Substitutions in a nanobody against a bacterial DUF1428 family protein

Target, the DUF1428 family protein: MSQYFDAFVIPVPRANLETYKRISKEWGNAHLRHGALYFSDSISDDAKSGKITSFPQAVQLKDDEVIALGWVVYRNKEDRDRISKAVMEDPQLKESMDPSKMPFDGKRMFWGGFESIIGLAGGR

Starting nanobody (both chains numbered sequentially): EVQLVESGGGLVQAGGSLGLSCSASGLILSEYINGWYRQAPGKQREFVARIYRSGSTDYADTVKGRFTISRDNAKNTVYLQMNSLKPEDTAVYYCSSFGYPFQAYWGQGTLVTVSS

The predicted pose of the binder on its target:
Amino acid sequence: MSQYFDAFVIPVPRANLETYKRISKEWGNAHLRHGALYFSDSISDDAKSGKITSFPQAVQLKDDEVIALGWVVYRNKEDRDRISKAVMEDPQLKESMDPSKMPFDGKRMFWGGFESIIGLAGGR
Amino acid sequence: EVQLVESGGGLVQAGGSLGLSCSASGLILSEYINGWYRQAPGKQREFVARIYRSGSTDYADTVKGRFTISRDNAKNTVYLQMNSLKPEDTAVYYCSSFGYPFQAYWGQGTLVTVSS
């Protein structure tokens, strides 16, 4: 049984990072409450522009922005479809359900689902 | 092409009632979270009411008991019934639709003026 995950690529103004972190944490916790296996969100540190394509080009990144890379891991696609719908009904997400207060340009973000084809874990 | 179009705004006396509607084309409203927001002059746009895909509803504290959001799936339309209106309810009212993860659509707004 292959794990399934969603990835989110979001251009976030540096000035809005504290608000973004709070919203991301609320979204991540909601996914975990509904049965997601893992949630992580990270910001770009070494994401250089390319000649043909790159992370900055993919979101039309502006000089005052960083790239957020979000991940949600699910047991399978059925869980992903159920959990993503359940998150949108979560009563603890009221502030995060306010599109007038989104700290980034939603038109330049993108996201999608991926079926895991190789899953390896390292020891720690 | 997604369009949300509000209607029903106007001038009303304090204590009166007014019904707003929001018709949608290019999306099926029942598949989204539908909401009403308002913006008074010089203020930030604020949450008023929302209706979830399940039909459950939420309201801002300032409008609870006075405003009711509803959805007619057959007409692809969302409504806001506003009762016991106060001058502080004066604002441009916006319809919105919000989908996972952060898809937001907005209407152009309809002005509601509540006279004292």

All structures and binding effects here were model predictions, not experimental findings.

Round 1 made two substitutions in the binder, Arg53→Tyr in CDR2 and Phe102→Trp in CDR3. Arg53 had lain against the target's like-charged Lys85, and Phe102 against its Ile10, Trp27, Met102, Phe104 and Met109. Swapping in the pair gave a stronger predicted binder, which became the reference. Tyr53 packed on the target's Lys85, Met88 and Glu89, while Trp102 reached its Ile23 and Met97. Relief of charge repulsion, better hydrophobic filling or both could have been responsible.

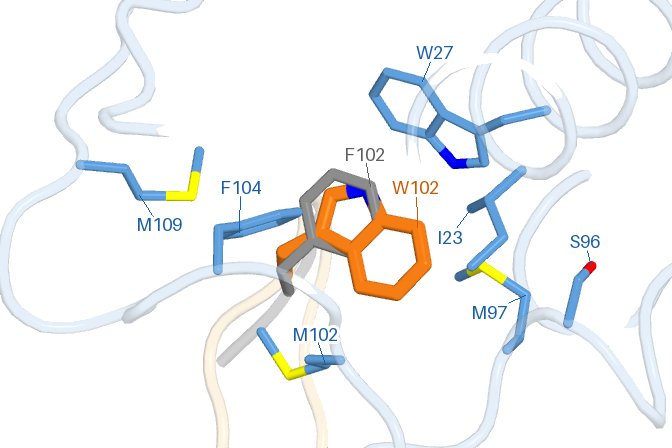
Phe102→Trp near the target's Ile23, Trp27 and Phe104, with the old side chain gray, the new one orange and target residues blue. Here and below, any dashes link polar atoms that lie close in one sampled model; some don't hold up in repeat predictions, and the text doesn't count them.

Round 2 tried Tyr100→Asn and Ala104→Leu in CDR3. Tyr100 had hydrogen-bonded to the target's His31 and Tyr74 amid nonpolar packing, while Ala104 grazed its Pro99 and Met102. The combination tended to worsen predicted binding and was dropped. Asn100 bonded to the target's Trp27, His31 and Ser84 backbone, and Leu104 met its Pro99. Burying a polar amide or crowding position 104 may have been costly.

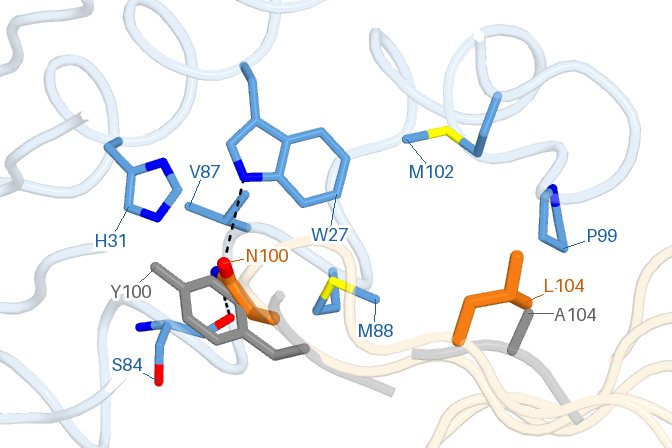
Tyr100→Asn and Ala104→Leu with the target's Trp27, His31, Ser84 and Pro99.

Round 3 paired Asp58→Glu in CDR2 with Ala104→Gly. Asp58 had formed a salt bridge with the target's Lys94, and Ala104 made only glancing contacts. With these, the modelled binder appeared to bind less tightly, so the reference stayed. Glu58 kept the bridge, and Gly104 still brushed the target's Pro99. The contacts explained little, though both substitutions added flexibility that could have been costly to order.

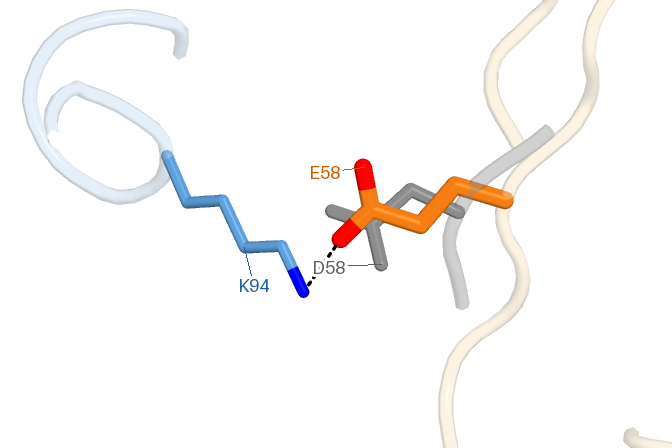
Asp58→Glu beside the target's Lys94.

Round 4 tested Ile33→Tyr in CDR1, where the isoleucine had rested on the target's Met88. The model suggested that this hindered recognition, and Ile33 was retained. Tyr33 bonded to the Met88 backbone and reached the target's Met97, but the binder's Arg50, Tyr52 and Phe98 each lost a contact. The larger ring probably disturbed its neighbors.

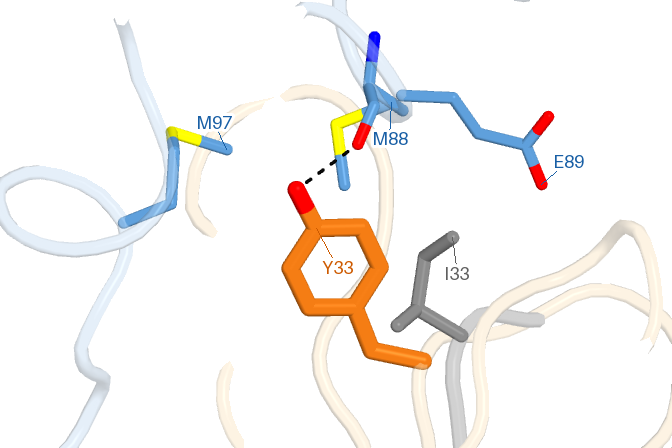
Ile33→Tyr among the target's Met88, Glu89 and Met97.

Round 5 introduced Pro101→Phe in CDR3. The proline had touched the target's Phe8, Trp27 and Trp111. The substitution strengthened predicted binding and joined the reference. Phe101 packed on Asp6, Phe8, Val72 and Trp111, all on the target's strands, and the binder's Arg50 gained a hydrogen bond to the target's Met97 backbone. A broad, flat ring likely covered this largely nonpolar sheet surface better.

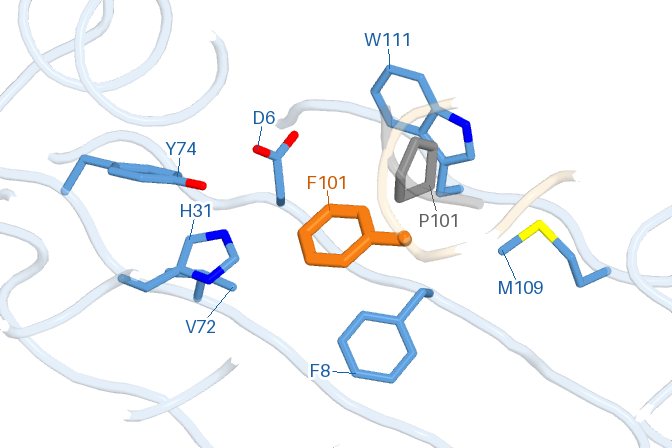
Pro101→Phe with the target's Asp6, Phe8, Val72 and Trp111.

Round 6 combined Phe101→Met and Trp102→Leu. Phe101 had covered the target's strands, and Trp102 by now occupied a pocket lined by the target's Phe8, Ile10, Tyr20, Ile23, Ser24, Trp27, Met102 and Phe104. With both made, predicted binding was much poorer, and they were discarded. Met101 no longer reached the target's Asp6 or Val72, and Leu102 touched only its Met97 and Met102. Hydrophobicity without the rings' size and shape was apparently insufficient.

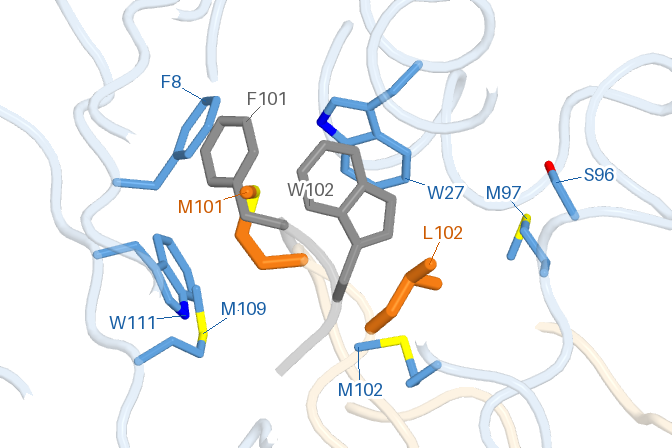
Phe101→Met and Trp102→Leu near the target's Phe8, Trp27, Met102 and Trp111.

Round 7 put Phe101→Leu and Trp102→Phe at the same sheet and pocket positions. Swapping them in left a far weaker predicted binder, so neither was kept. Leu101 missed the target's Asp6 and Val72, and Phe102 missed its Phe8, Tyr20 and Ser24. Underfilling seemed likely again, though the blame could not be divided.

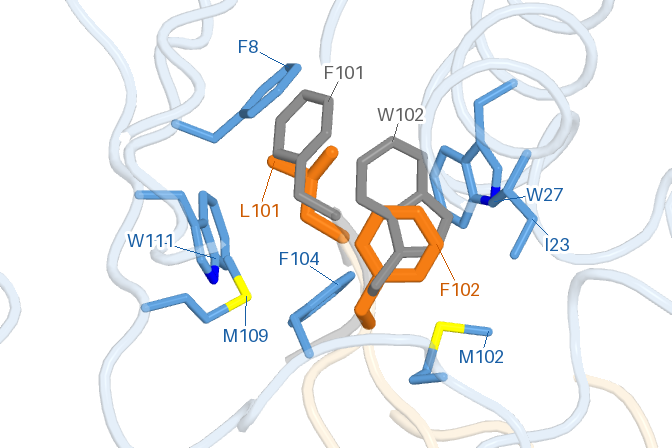
Phe101→Leu and Trp102→Phe with the target's Phe8, Ile23, Trp27 and Trp111.

Round 8 tried Asp58→Asn with Phe98→Thr in CDR3. Asp58 had paired with the target's Lys94, and Phe98 had packed on its Trp27, Met97, Pro99 and Met102. This pair tended to worsen predicted binding greatly and was set aside. Neutral Asn58 still touched Lys94 but formed no salt bridge, and small Thr98 only skimmed the target. Either loss could have mattered.

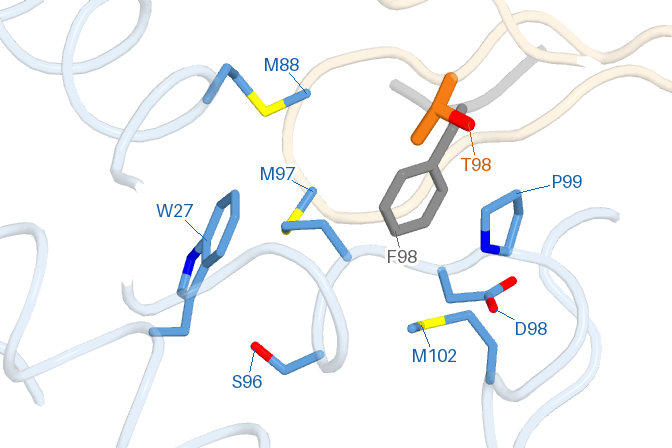
Phe98→Thr among the target's Trp27, Met97, Pro99 and Met102.

Round 9 made Gln103→Glu in CDR3, where the glutamine had leaned on the target's Met109. With it, the modelled binder appeared to bind about as tightly, and the reference kept Gln103. Glu103 held that contact and added a hydrogen bond to the target's Trp111. The cost of stripping water from a carboxylate may have offset the new bond.

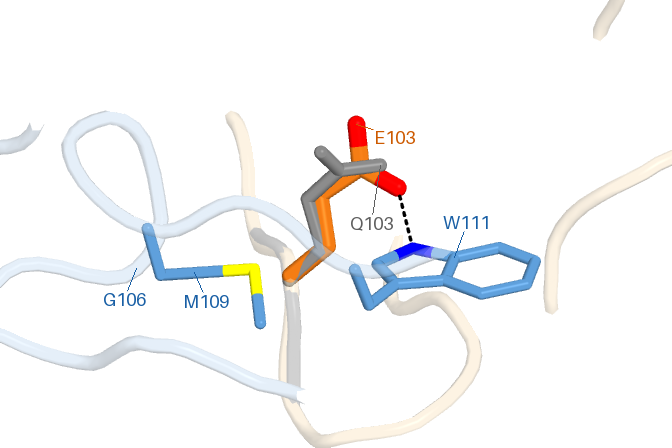
Gln103→Glu beside the target's Met109 and Trp111.

Round 10 tested Phe101→Glu, replacing the ring that lay on the target's Asp6, Phe8, Val72 and Trp111. The model suggested that this severely hindered recognition, and Phe101 stayed. Glu101 also hydrogen-bonded to Trp111, but lost Asp6 and Val72. A negative charge probably suited neither the nonpolar surface nor the nearby aspartate.

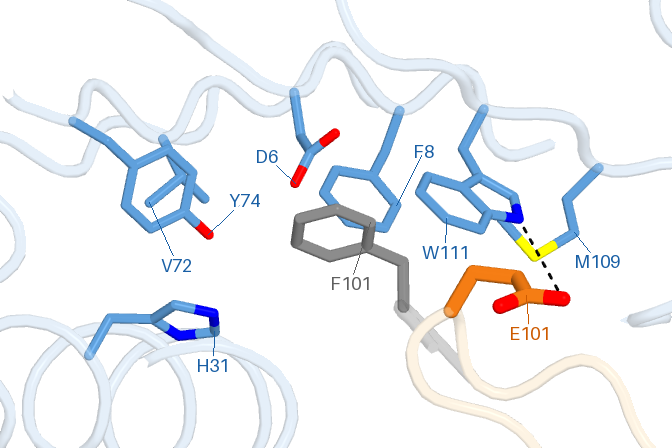
Phe101→Glu with the target's Asp6, Phe8, Val72 and Trp111.

Round 11 paired Ser56→Ala in CDR2 with Gly99→Ala in CDR3. Ser56 had no lasting target contact, and Gly99 just brushed the target's Met88. Together they sharply weakened predicted binding and were not adopted. The alanines' own contacts were no different, but the binder's Phe98 lost the target's Trp27 while Phe101 gained it. This hinted at a shifted CDR3, perhaps because glycine allowed a backbone shape that alanine resisted.

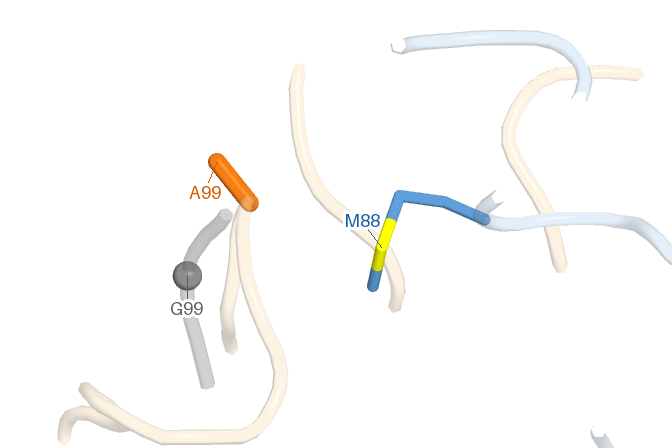
Gly99→Ala next to the target's Met88.

Round 12 introduced Ser54→Lys in CDR2. The serine had hydrogen-bonded to the target's Glu89 through both side chain and backbone. Once it was replaced, binding was expected to be much poorer, so Ser54 remained. Despite its opposite charge, Lys54 hardly met Glu89, and both bonds vanished. The long side chain probably could not fit the close approach that serine allowed.

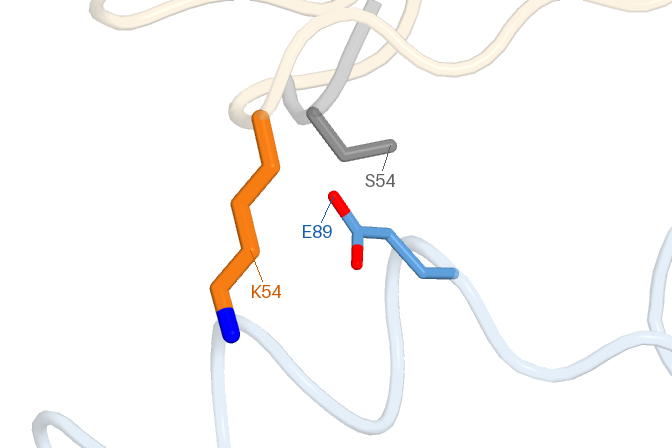
Ser54→Lys beside the target's Glu89.

Round 13 combined Ser56→Thr, at a position without steady target contact, and Gln103→Asn, at one resting on the target's Met109. Swapping these in gave a weaker predicted binder, leaving the reference unchanged. Thr56 stayed clear of the target, while Asn103 added packing on its Trp111 and a bond to its Gly106 backbone. These contacts did not account for the decline.

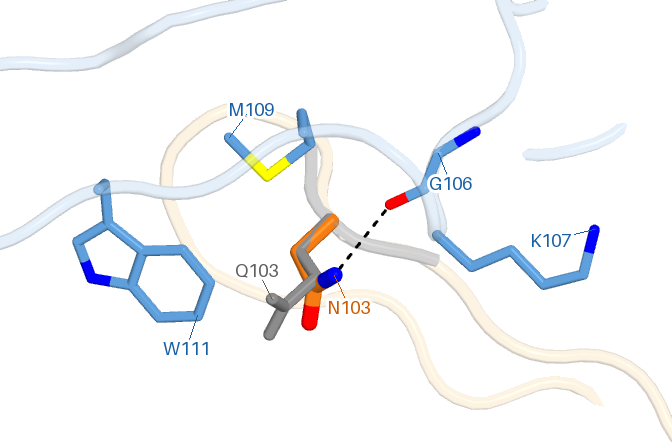
Gln103→Asn with the target's Gly106, Met109 and Trp111.

Round 14 tried Tyr100→Pro. In this reference, the tyrosine had bonded to the target's His31 and Tyr74 and packed on its His31, Ser84, Met88 and Trp111. The substitution tended to improve predicted binding and was carried forward. Pro100 touched only Trp111, and the binder's Ser54 lost its side-chain bond to the target's Glu89, so contacts did not explain the gain. Proline may have braced CDR3 in its bound shape, which the asparagine of round 2 could not have done.

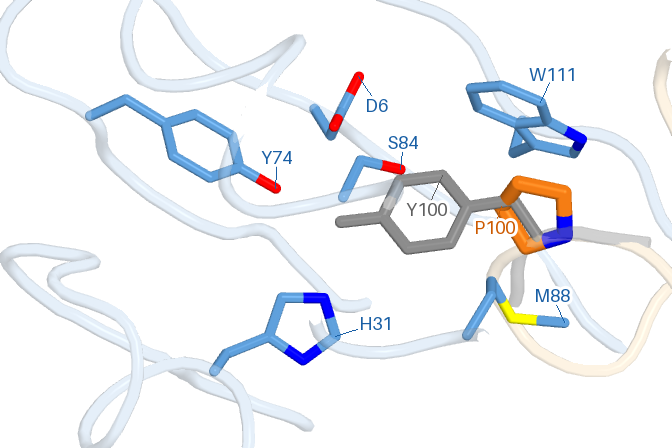
Tyr100→Pro among the target's His31, Tyr74, Met88 and Trp111.

Round 15 made Gly99→Pro, where the glycine had only grazed the target's Met88. With it, the modelled binder appeared to bind far less tightly, and Gly99 was kept. The new proline made little contact, the binder's Phe98 again lost the target's Trp27, and Arg50 lost its hold on the target's Met97. As with alanine, the likely problem was restricting a backbone that needed glycine's freedom.

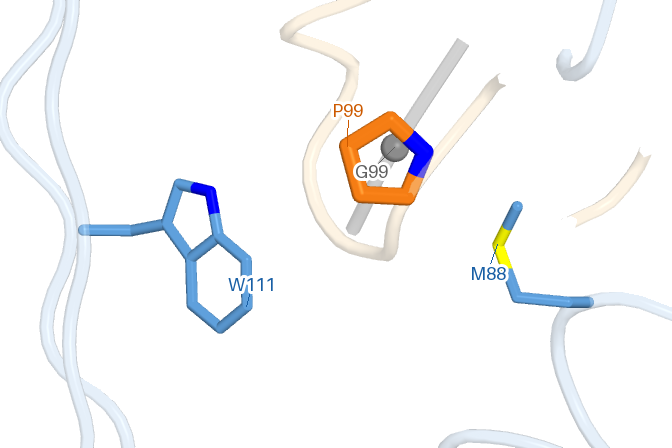
Gly99→Pro near the target's Met88 and Trp111.

Round 16 paired Tyr53→Ile with Trp102→Phe. Tyr53 had packed on the target's Lys85, Met88 and Glu89, and Trp102 had filled the pocket around its Trp27. The model suggested that the pair greatly hindered recognition, and it was rejected. Ile53 kept only the backbone bond to Glu89, while Phe102 lost the target's Phe8, Ile10, Tyr20 and Ser24. Lost packing at either site could have explained it.

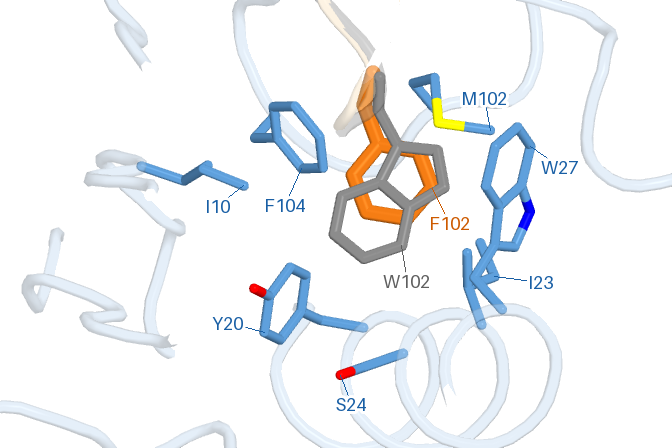
Trp102→Phe with the target's Ile10, Tyr20, Ile23, Ser24 and Trp27.

The best design overall was the round 14 reference, carrying Arg53→Tyr, Tyr100→Pro, Pro101→Phe and Phe102→Trp. It was predicted to bind far better than the start, with a confidently modelled interface.

Final sequence: EVQLVESGGGLVQAGGSLGLSCSASGLILSEYINGWYRQAPGKQREFVARIYYSGSTDYADTVKGRFTISRDNAKNTVYLQMNSLKPEDTAVYYCSSFGPFWQAYWGQGTLVTVSS

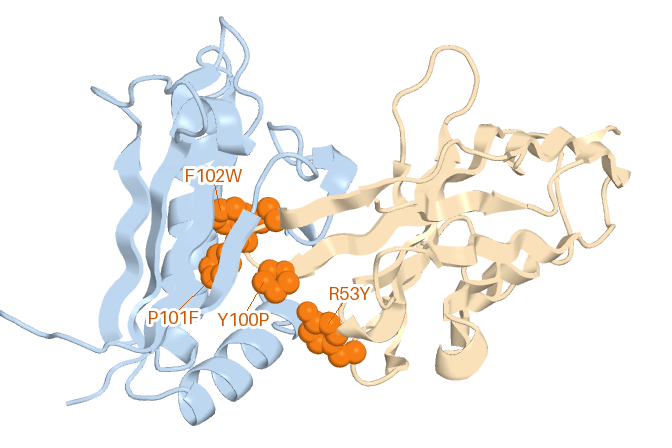
The whole final complex, with the target pale blue, the binder pale orange and side chains that differ from the start as orange spheres.

For this target, the predictions favored an aromatic CDR3: Phe101 on the sheet around the target's Phe8, Val72 and Trp111, Trp102 in the pocket by its Ile23, Trp27 and Phe104, and Phe98 against its Met97 and Pro99. Between those rings they favored flexible Gly99 followed by rigid Pro100. In CDR2 they favored Tyr53 over the target's Lys85 and Met88, small Ser54 at its Glu89, and acidic Asp58 opposite its Lys94. Support for Tyr53, Asp58, Phe98 and Trp102 came only from paired substitutions and was less certain.

The predictions argued against shrinking the aromatic anchors, placing an acid at 101, replacing Gly99, or adding bulk at 33 or 54, while 103 tolerated either glutamine or glutamate. New hydrogen bonds alone were a poor guide, and filling the nonpolar surface with a well-shaped loop seemed to matter more.